# A nanobody against a pyrin domain-containing protein

The target is a pyrin domain-containing protein from Pomacentridae.

Target sequence: MTTPKEILLRTLEELGKEEFDKFKWYLNQEGVLEDFKSIPKSRLEDANRVNTVDQMVQINGTTNAIKVTEKVLMKMNKIELVRKISRTIKECTGK

Starting nanobody, numbered sequentially like the target: QVQLQESGGGLVQAGDSLRLSCAASGRTSDILEIGWFRQAPGKEREFVAGIYWYGDNTHYADFVKGRFTISRDNVKNTVYLQMNSLKPEDTAVYYCAAGLLGEDNFDDDGDGYWGQGTQVTVSS

Predicted structure:
Amino acid sequence: MTTPKEILLRTLEELGKEEFDKFKWYLNQEGVLEDFKSIPKSRLEDANRVNTVDQMVQINGTTNAIKVTEKVLMKMNKIELVRKISRTIKECTGK
Amino acid sequence: QVQLQESGGGLVQAGDSLRLSCAASGRTSDILEIGWFRQAPGKEREFVAGIYWYGDNTHYADFVKGRFTISRDNVKNTVYLQMNSLKPEDTAVYYCAAGLLGEDNFDDDGDGYWGQGTQVTVSS
């Protein structure tokens, strides 16, 4: 069974270096994520993908970390990754 | 949590246009995507068009290419389906549905949030 952190990690591993840096930039932006907490730059600046997943879960919780990831990817026009997350959730829930 | 209300259906002639509206209310910040689906009598519900709540991404079922356009008004939290060059085979009940953040999208088993539907009838 794929865990939420594994879903997030697989997703971030699909991003190249510049895309991952942009993803972290979005995580730090106030007001962009609306109902979700921004992550301070000091926690992200040198974070690799595993560290970033851990920060998202620590700051926003597991369920919200997935929502934040989808929202940021939509803003980055990474729609195929958003669809992949949705498919993985469907497979894990059996719905 | 999220409520959807369709409007704009009706009886039209082949070749006519209609514009459907899907007004979203409630916890709209949870919306990932709004999609339009349709269901003719005795058939399964089928996807028509979708638009992501954030960003500018739209997508369409192959059968509607060039005839239908989906759009969004971010101020009114409303999604539109402009249907042009309507054909009798477009006759169906049209539903809007919300796919939510952190969930699978558009499930036929009623796991998504669906409007009540609006009837579109195209006479030849």

All structures and outcomes here are computed predictions; none comes from an experiment.

## CDR2 and the target's N77 and I79

N57L/D111E is expected to hurt binding. In CDR2, N57 hydrogen-bonds to target N77 and rests against I79; leucine keeps only the nonpolar contact. In CDR3, D111 grazes target K95, while glutamate finds no lasting partner. Either mutation could be responsible, and the starting design remains the parent sequence.

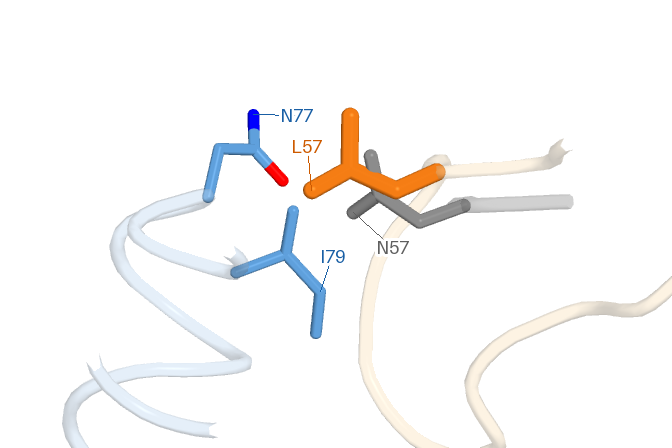
N57L beside target N77 and I79, with the old side chain gray, the new one orange and target residues blue. The close-ups each come from a single predicted structure, whose polar contacts are dashed; the text follows the consensus of the predictions, so the two can differ.

## The loops around the target's M74

With Y52H/L101V, predicted binding is far weaker. CDR2's Y52 lies against target M74 and I79 and hydrogen-bonds to R83, while CDR3's L101 meets target F36 and K67. The smaller replacements may fall short of these partners, but the mutant has no reliable modelled placement in which to check.

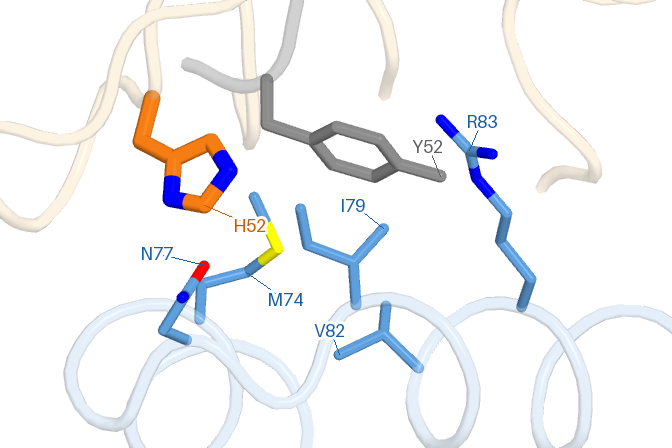
Y52H with target M74, N77, I79, V82 and R83.

L32T/L101G comes out far behind in the prediction. L32, in CDR1, covers target M74 and V82. Threonine shortens that side chain and glycine removes the one at 101, plausibly stripping nonpolar contact from two loops at once. The resulting complex is too uncertain to read.

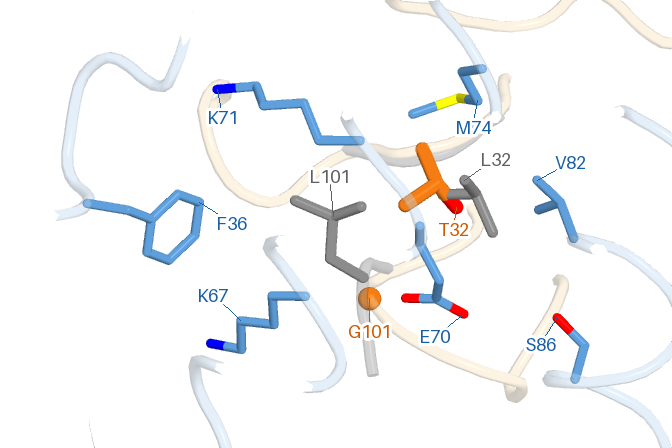
L32T/L101G laid onto the parent's pose, near target F36, K67, M74 and V82.

L32F/Y54I is predicted to diminish binding sharply, again without a trustworthy arrangement. It puts a rigid ring at 32 and replaces CDR2's Y54, which leans on target K71 and M74, with a branched side chain. Both replacements are hydrophobic, so shape may matter as well as nonpolar character.

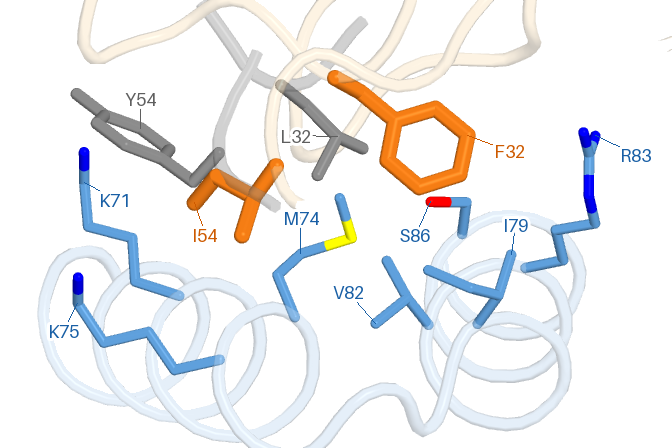
L32F/Y54I near target K71, M74, K75 and V82.

Y54F/L101G is predicted to be very damaging. Position 54 loses only a hydroxyl, whereas 101 loses the whole side chain that meets target F36 and K67. Glycine is the likelier culprit, although the mutations are not separated and the nanobody's placement is unresolved.

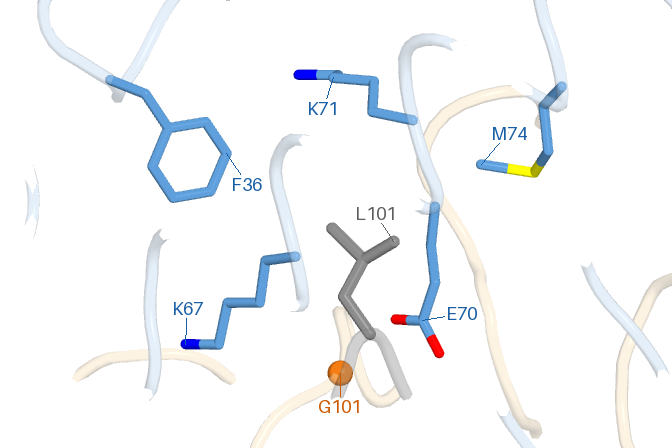
L101G with target F36, K67, E70, K71 and M74.

## CDR3 and the target's lysines

For E103I/D107L, predicted binding is much weaker. E103 only brushes target S86 and I89, and D107 brushes K95, so their contacts do not explain the loss of a dependable binding arrangement. Removing two acids may cost attraction to this lysine-rich surface, or alter the loop's shape.

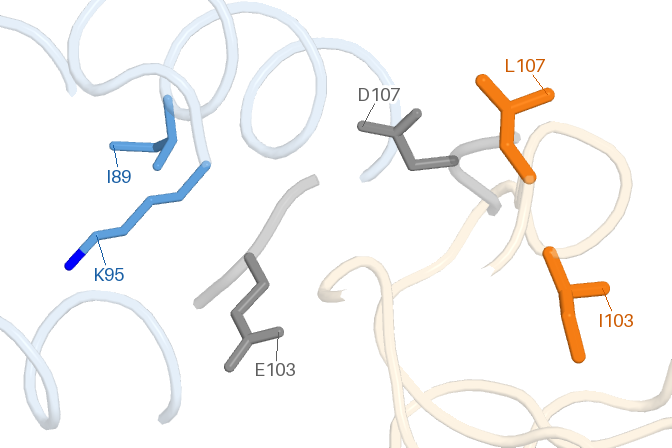
E103I/D107L near target I89 and K95.

L101S/D111N is expected to hurt badly, and no convincing complex emerges. Small, polar serine probably cannot replace leucine against target F36 and K67. Asparagine also removes a negative charge near target K95, though that contact is faint to begin with.

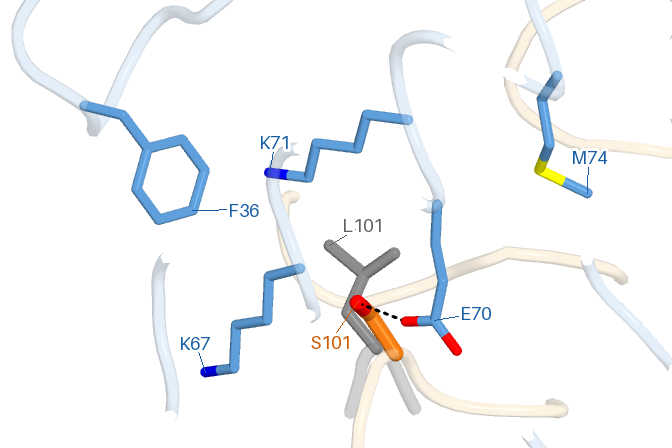
L101S with target F36, K67, E70, K71 and M74.

## CDR1 and CDR2 along the target's helices

Y54Q/H59E comes out behind in the prediction. In CDR2, E59 turns histidine's contact with target R83 into a salt bridge, but Q54 only skims target K71, M74 and K75. The new charge pair apparently fails to make up for the broad surface of the tyrosine ring.

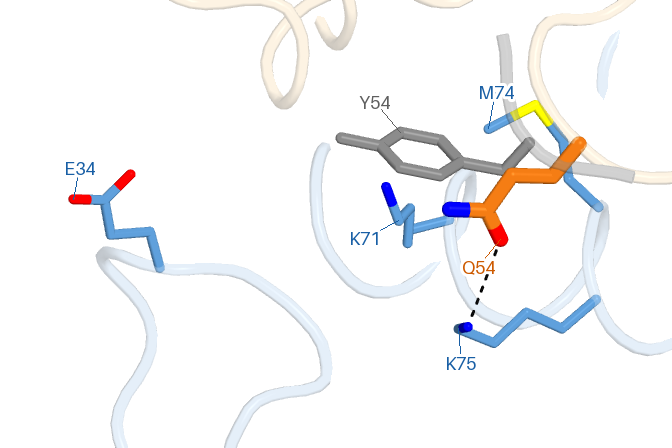
Y54Q with target E34, K71, M74 and K75.

L32K/N57A is predicted to boost binding greatly, and becomes the parent sequence. K32 keeps leucine's contacts with target M74 and V82, while adding contact and a salt bridge with E70 and a hydrogen bond to S86. Lysine suits such a mixed site, with a hydrocarbon stem for the nonpolar residues and a charged tip for the polar ones beyond. A57 retains target I79 but gives up the bond to N77, which is evidently dispensable here. The contacts point toward K32, though neither mutation is tested alone.

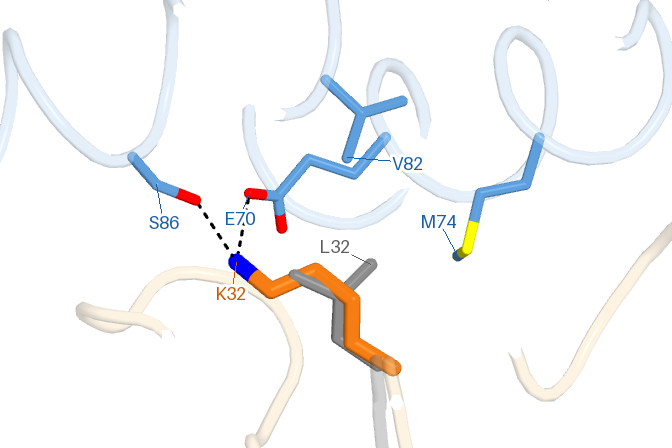
L32K with target E70, M74, V82 and S86.

## Where CDR2 and CDR3 flank the target's E70 and K71

Predicted binding is far weaker for Y54N/G102W. In the new parent sequence, Y54 hydrogen-bonds to target E34 and lies across K71, M74 and K75; asparagine keeps only M74. In CDR3, W102 preserves glycine's backbone hydrogen bond to target E70 and adds contacts with T63, I66, K67 and I89. Binder D30 gains a salt bridge to target K67, but binder K32 no longer nestles against E70. The lost ring at 54 or crowding by tryptophan may outweigh the gains.

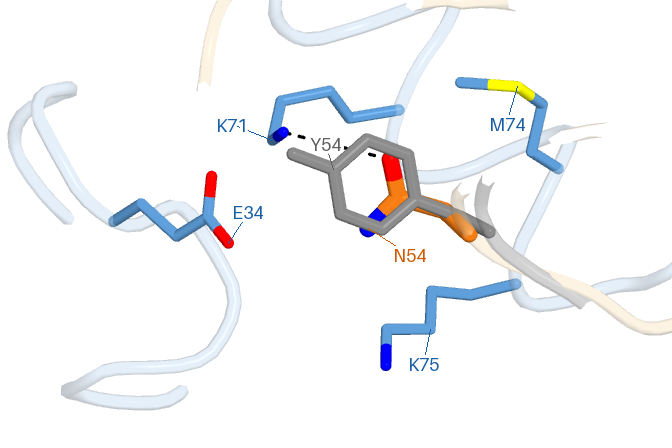
Y54N with target E34, K71, M74 and K75.

Y52P/D104E is predicted to be highly damaging. Proline loses tyrosine's hold on target I79 and R83 and scarcely reaches M74. In CDR3, E104 loses aspartate's salt bridge to target K90 despite having the same charge. The nanobody shifts: its E33 meets target I79 and R83, and its L100 meets V82. Meanwhile, binder S29 and K32 lose their hydrogen bonds to target D35 and S86, and binder A57 leaves I79. Y52 may help hold the whole interface in register.

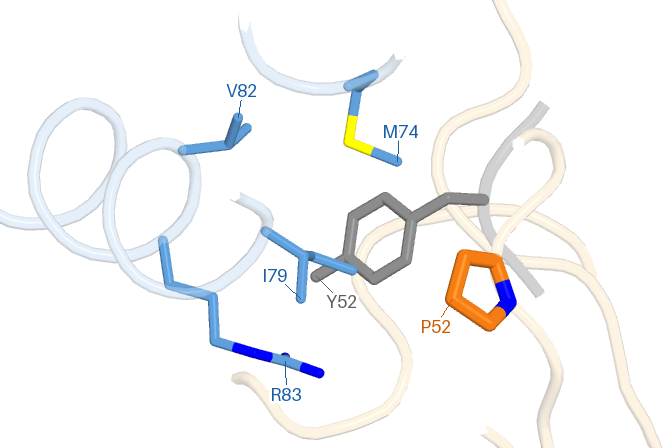
Y52P with target M74, I79, V82 and R83.

G55E/L101F falls far behind in the prediction. In CDR2, E55 settles against target M74, which glycine hardly reaches. F101 spreads over target K67, E70, K71 and M74, where leucine now contacts only K67, and binder Y52 gains packing against target R83. However, binder S29 and Y54 lose their hydrogen bonds to target D35 and E34, and binder K32 loses its packing against E70. The extra bulk seems to come at its neighbors' expense.

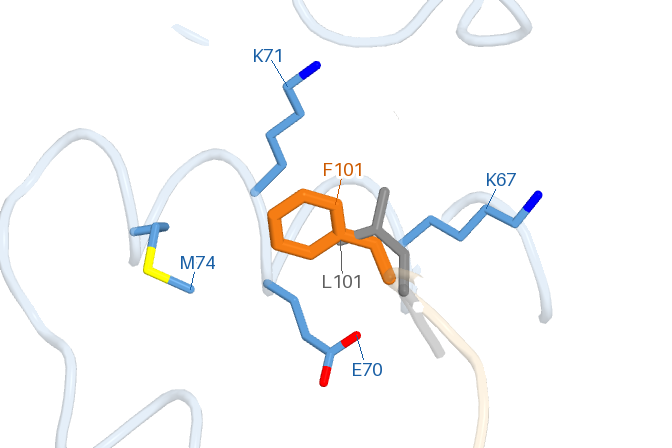
L101F with target K67, E70, K71 and M74.

Y54D/L101E is expected to hurt binding severely and leaves the complex ill-defined. Acids might seem good partners for target K71, K75 and K67. Yet Y54 and L101 probably use the hydrocarbon stems of those lysines, and the new negative charges could also be repelled by target E34 and E70.

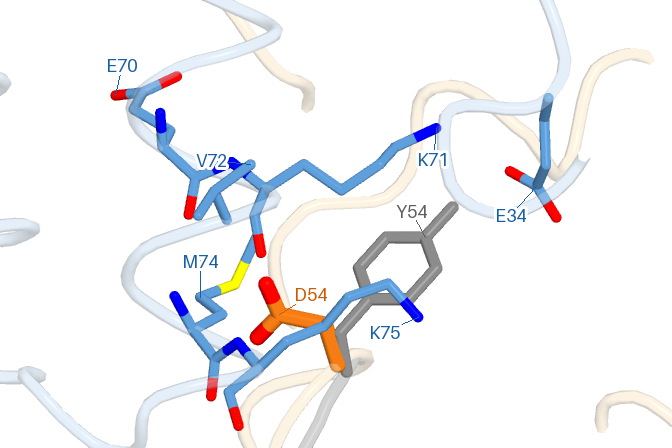
Y54D laid onto the parent's pose, near target E34, E70, K71, M74 and K75.

## CDR3 along the target's S86 and K90

D104G/N105P is predicted to be advantageous and is carried into the parent sequence. G104 gives up the salt bridge to target K90 and only grazes S86, I89 and K90. P105, however, sits against target S86 and K90, where asparagine merely brushes S86. Flexible glycine beside rigid proline may favor a turn that fits the helix, and binder D108 pairs with target K90 in this mutant.

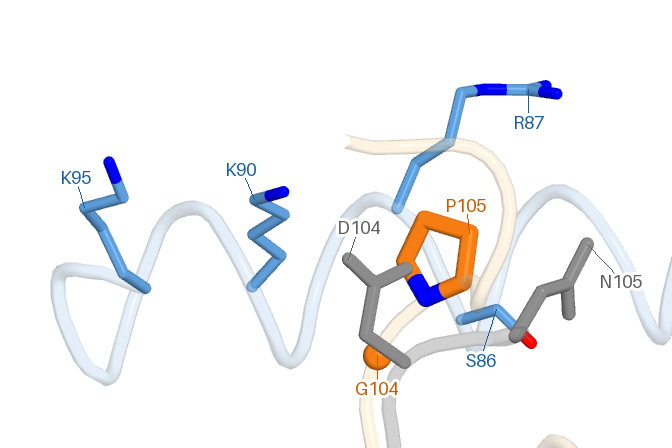
D104G/N105P with target S86, R87, K90 and K95.

L101N/D108W is predicted to diminish binding greatly. Asparagine puts a polar group where leucine meets target K67, and tryptophan removes the CDR3 acid that touches and pairs with target K90. Either loss could matter; the mutant's placement is too doubtful to tell.

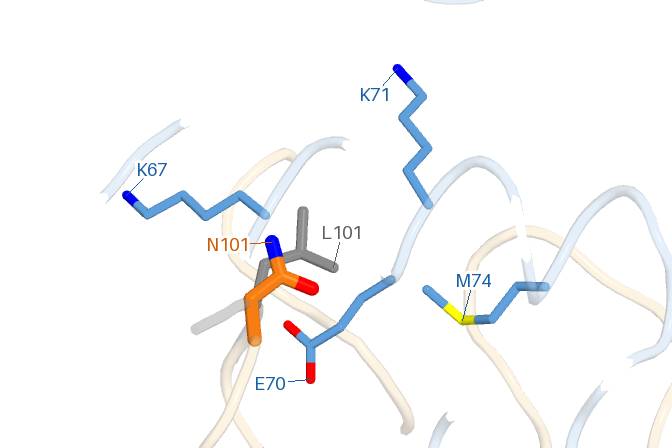
L101N laid onto the parent's pose, near target K67, E70, K71 and M74.

## CDR2 at the end of the target's M74 helix

With G55N/G99V, predicted binding is stronger, and both mutations are kept. Where glycine barely reaches target M74, N55 rests against M74 and I79 and hydrogen-bonds to N77 and the M74 backbone. Its amide can donate to a backbone carbonyl, which the glutamate tried earlier normally cannot. Position 99, in CDR3, has no lasting target contact before or after, so any contribution from valine is probably indirect.

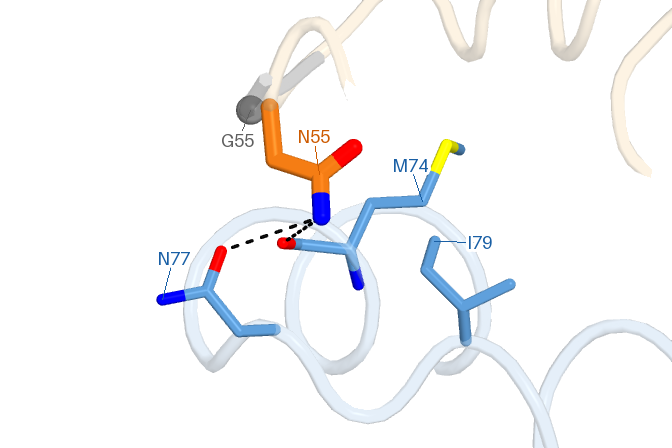
G55N with target M74, N77 and I79.

## What the target wants from a binder

The best design carries L32K/G55N/N57A/G99V/D104G/N105P. It comes out far ahead of the starting nanobody in the prediction, with a confidently modelled interface.

Final sequence: QVQLQESGGGLVQAGDSLRLSCAASGRTSDIKEIGWFRQAPGKEREFVAGIYWYNDATHYADFVKGRFTISRDNVKNTVYLQMNSLKPEDTAVYYCAAVLLGEGPFDDDGDGYWGQGTQVTVSS

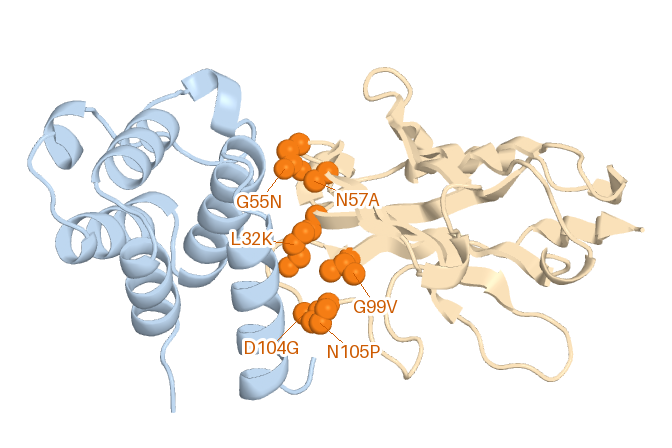
The final complex, with the target pale blue, the nanobody pale orange and side chains that differ from the start as orange spheres.

The predictions favor surrounding target M74 with binder K32, Y52, Y54 and N55. Position 32 suits a long side chain whose positive tip reaches target E70 and S86. Tyrosine at 52 covers target I79 and bonds to R83, while tyrosine at 54 lies across K71 and K75. An amide at 55 supplies hydrogen bonds at the helix end, and alanine suffices at 57. At the edge, binder S29 bonds to target D35.

In CDR3, the predictions favor leucine at 101 against target K67, the backbone of G102 bonded to target E70, and glycine and proline at 104 and 105. They also favor an acid within reach of target K90, a role that D107 fills in the final design.

They disfavor replacing binder Y52, Y54 or L101, swapping CDR3 acids for hydrophobic residues, and adding bulk at 101 or 102 that disturbs neighboring contacts. Because every mutant carries two mutations, these preferences remain inferences about individual positions.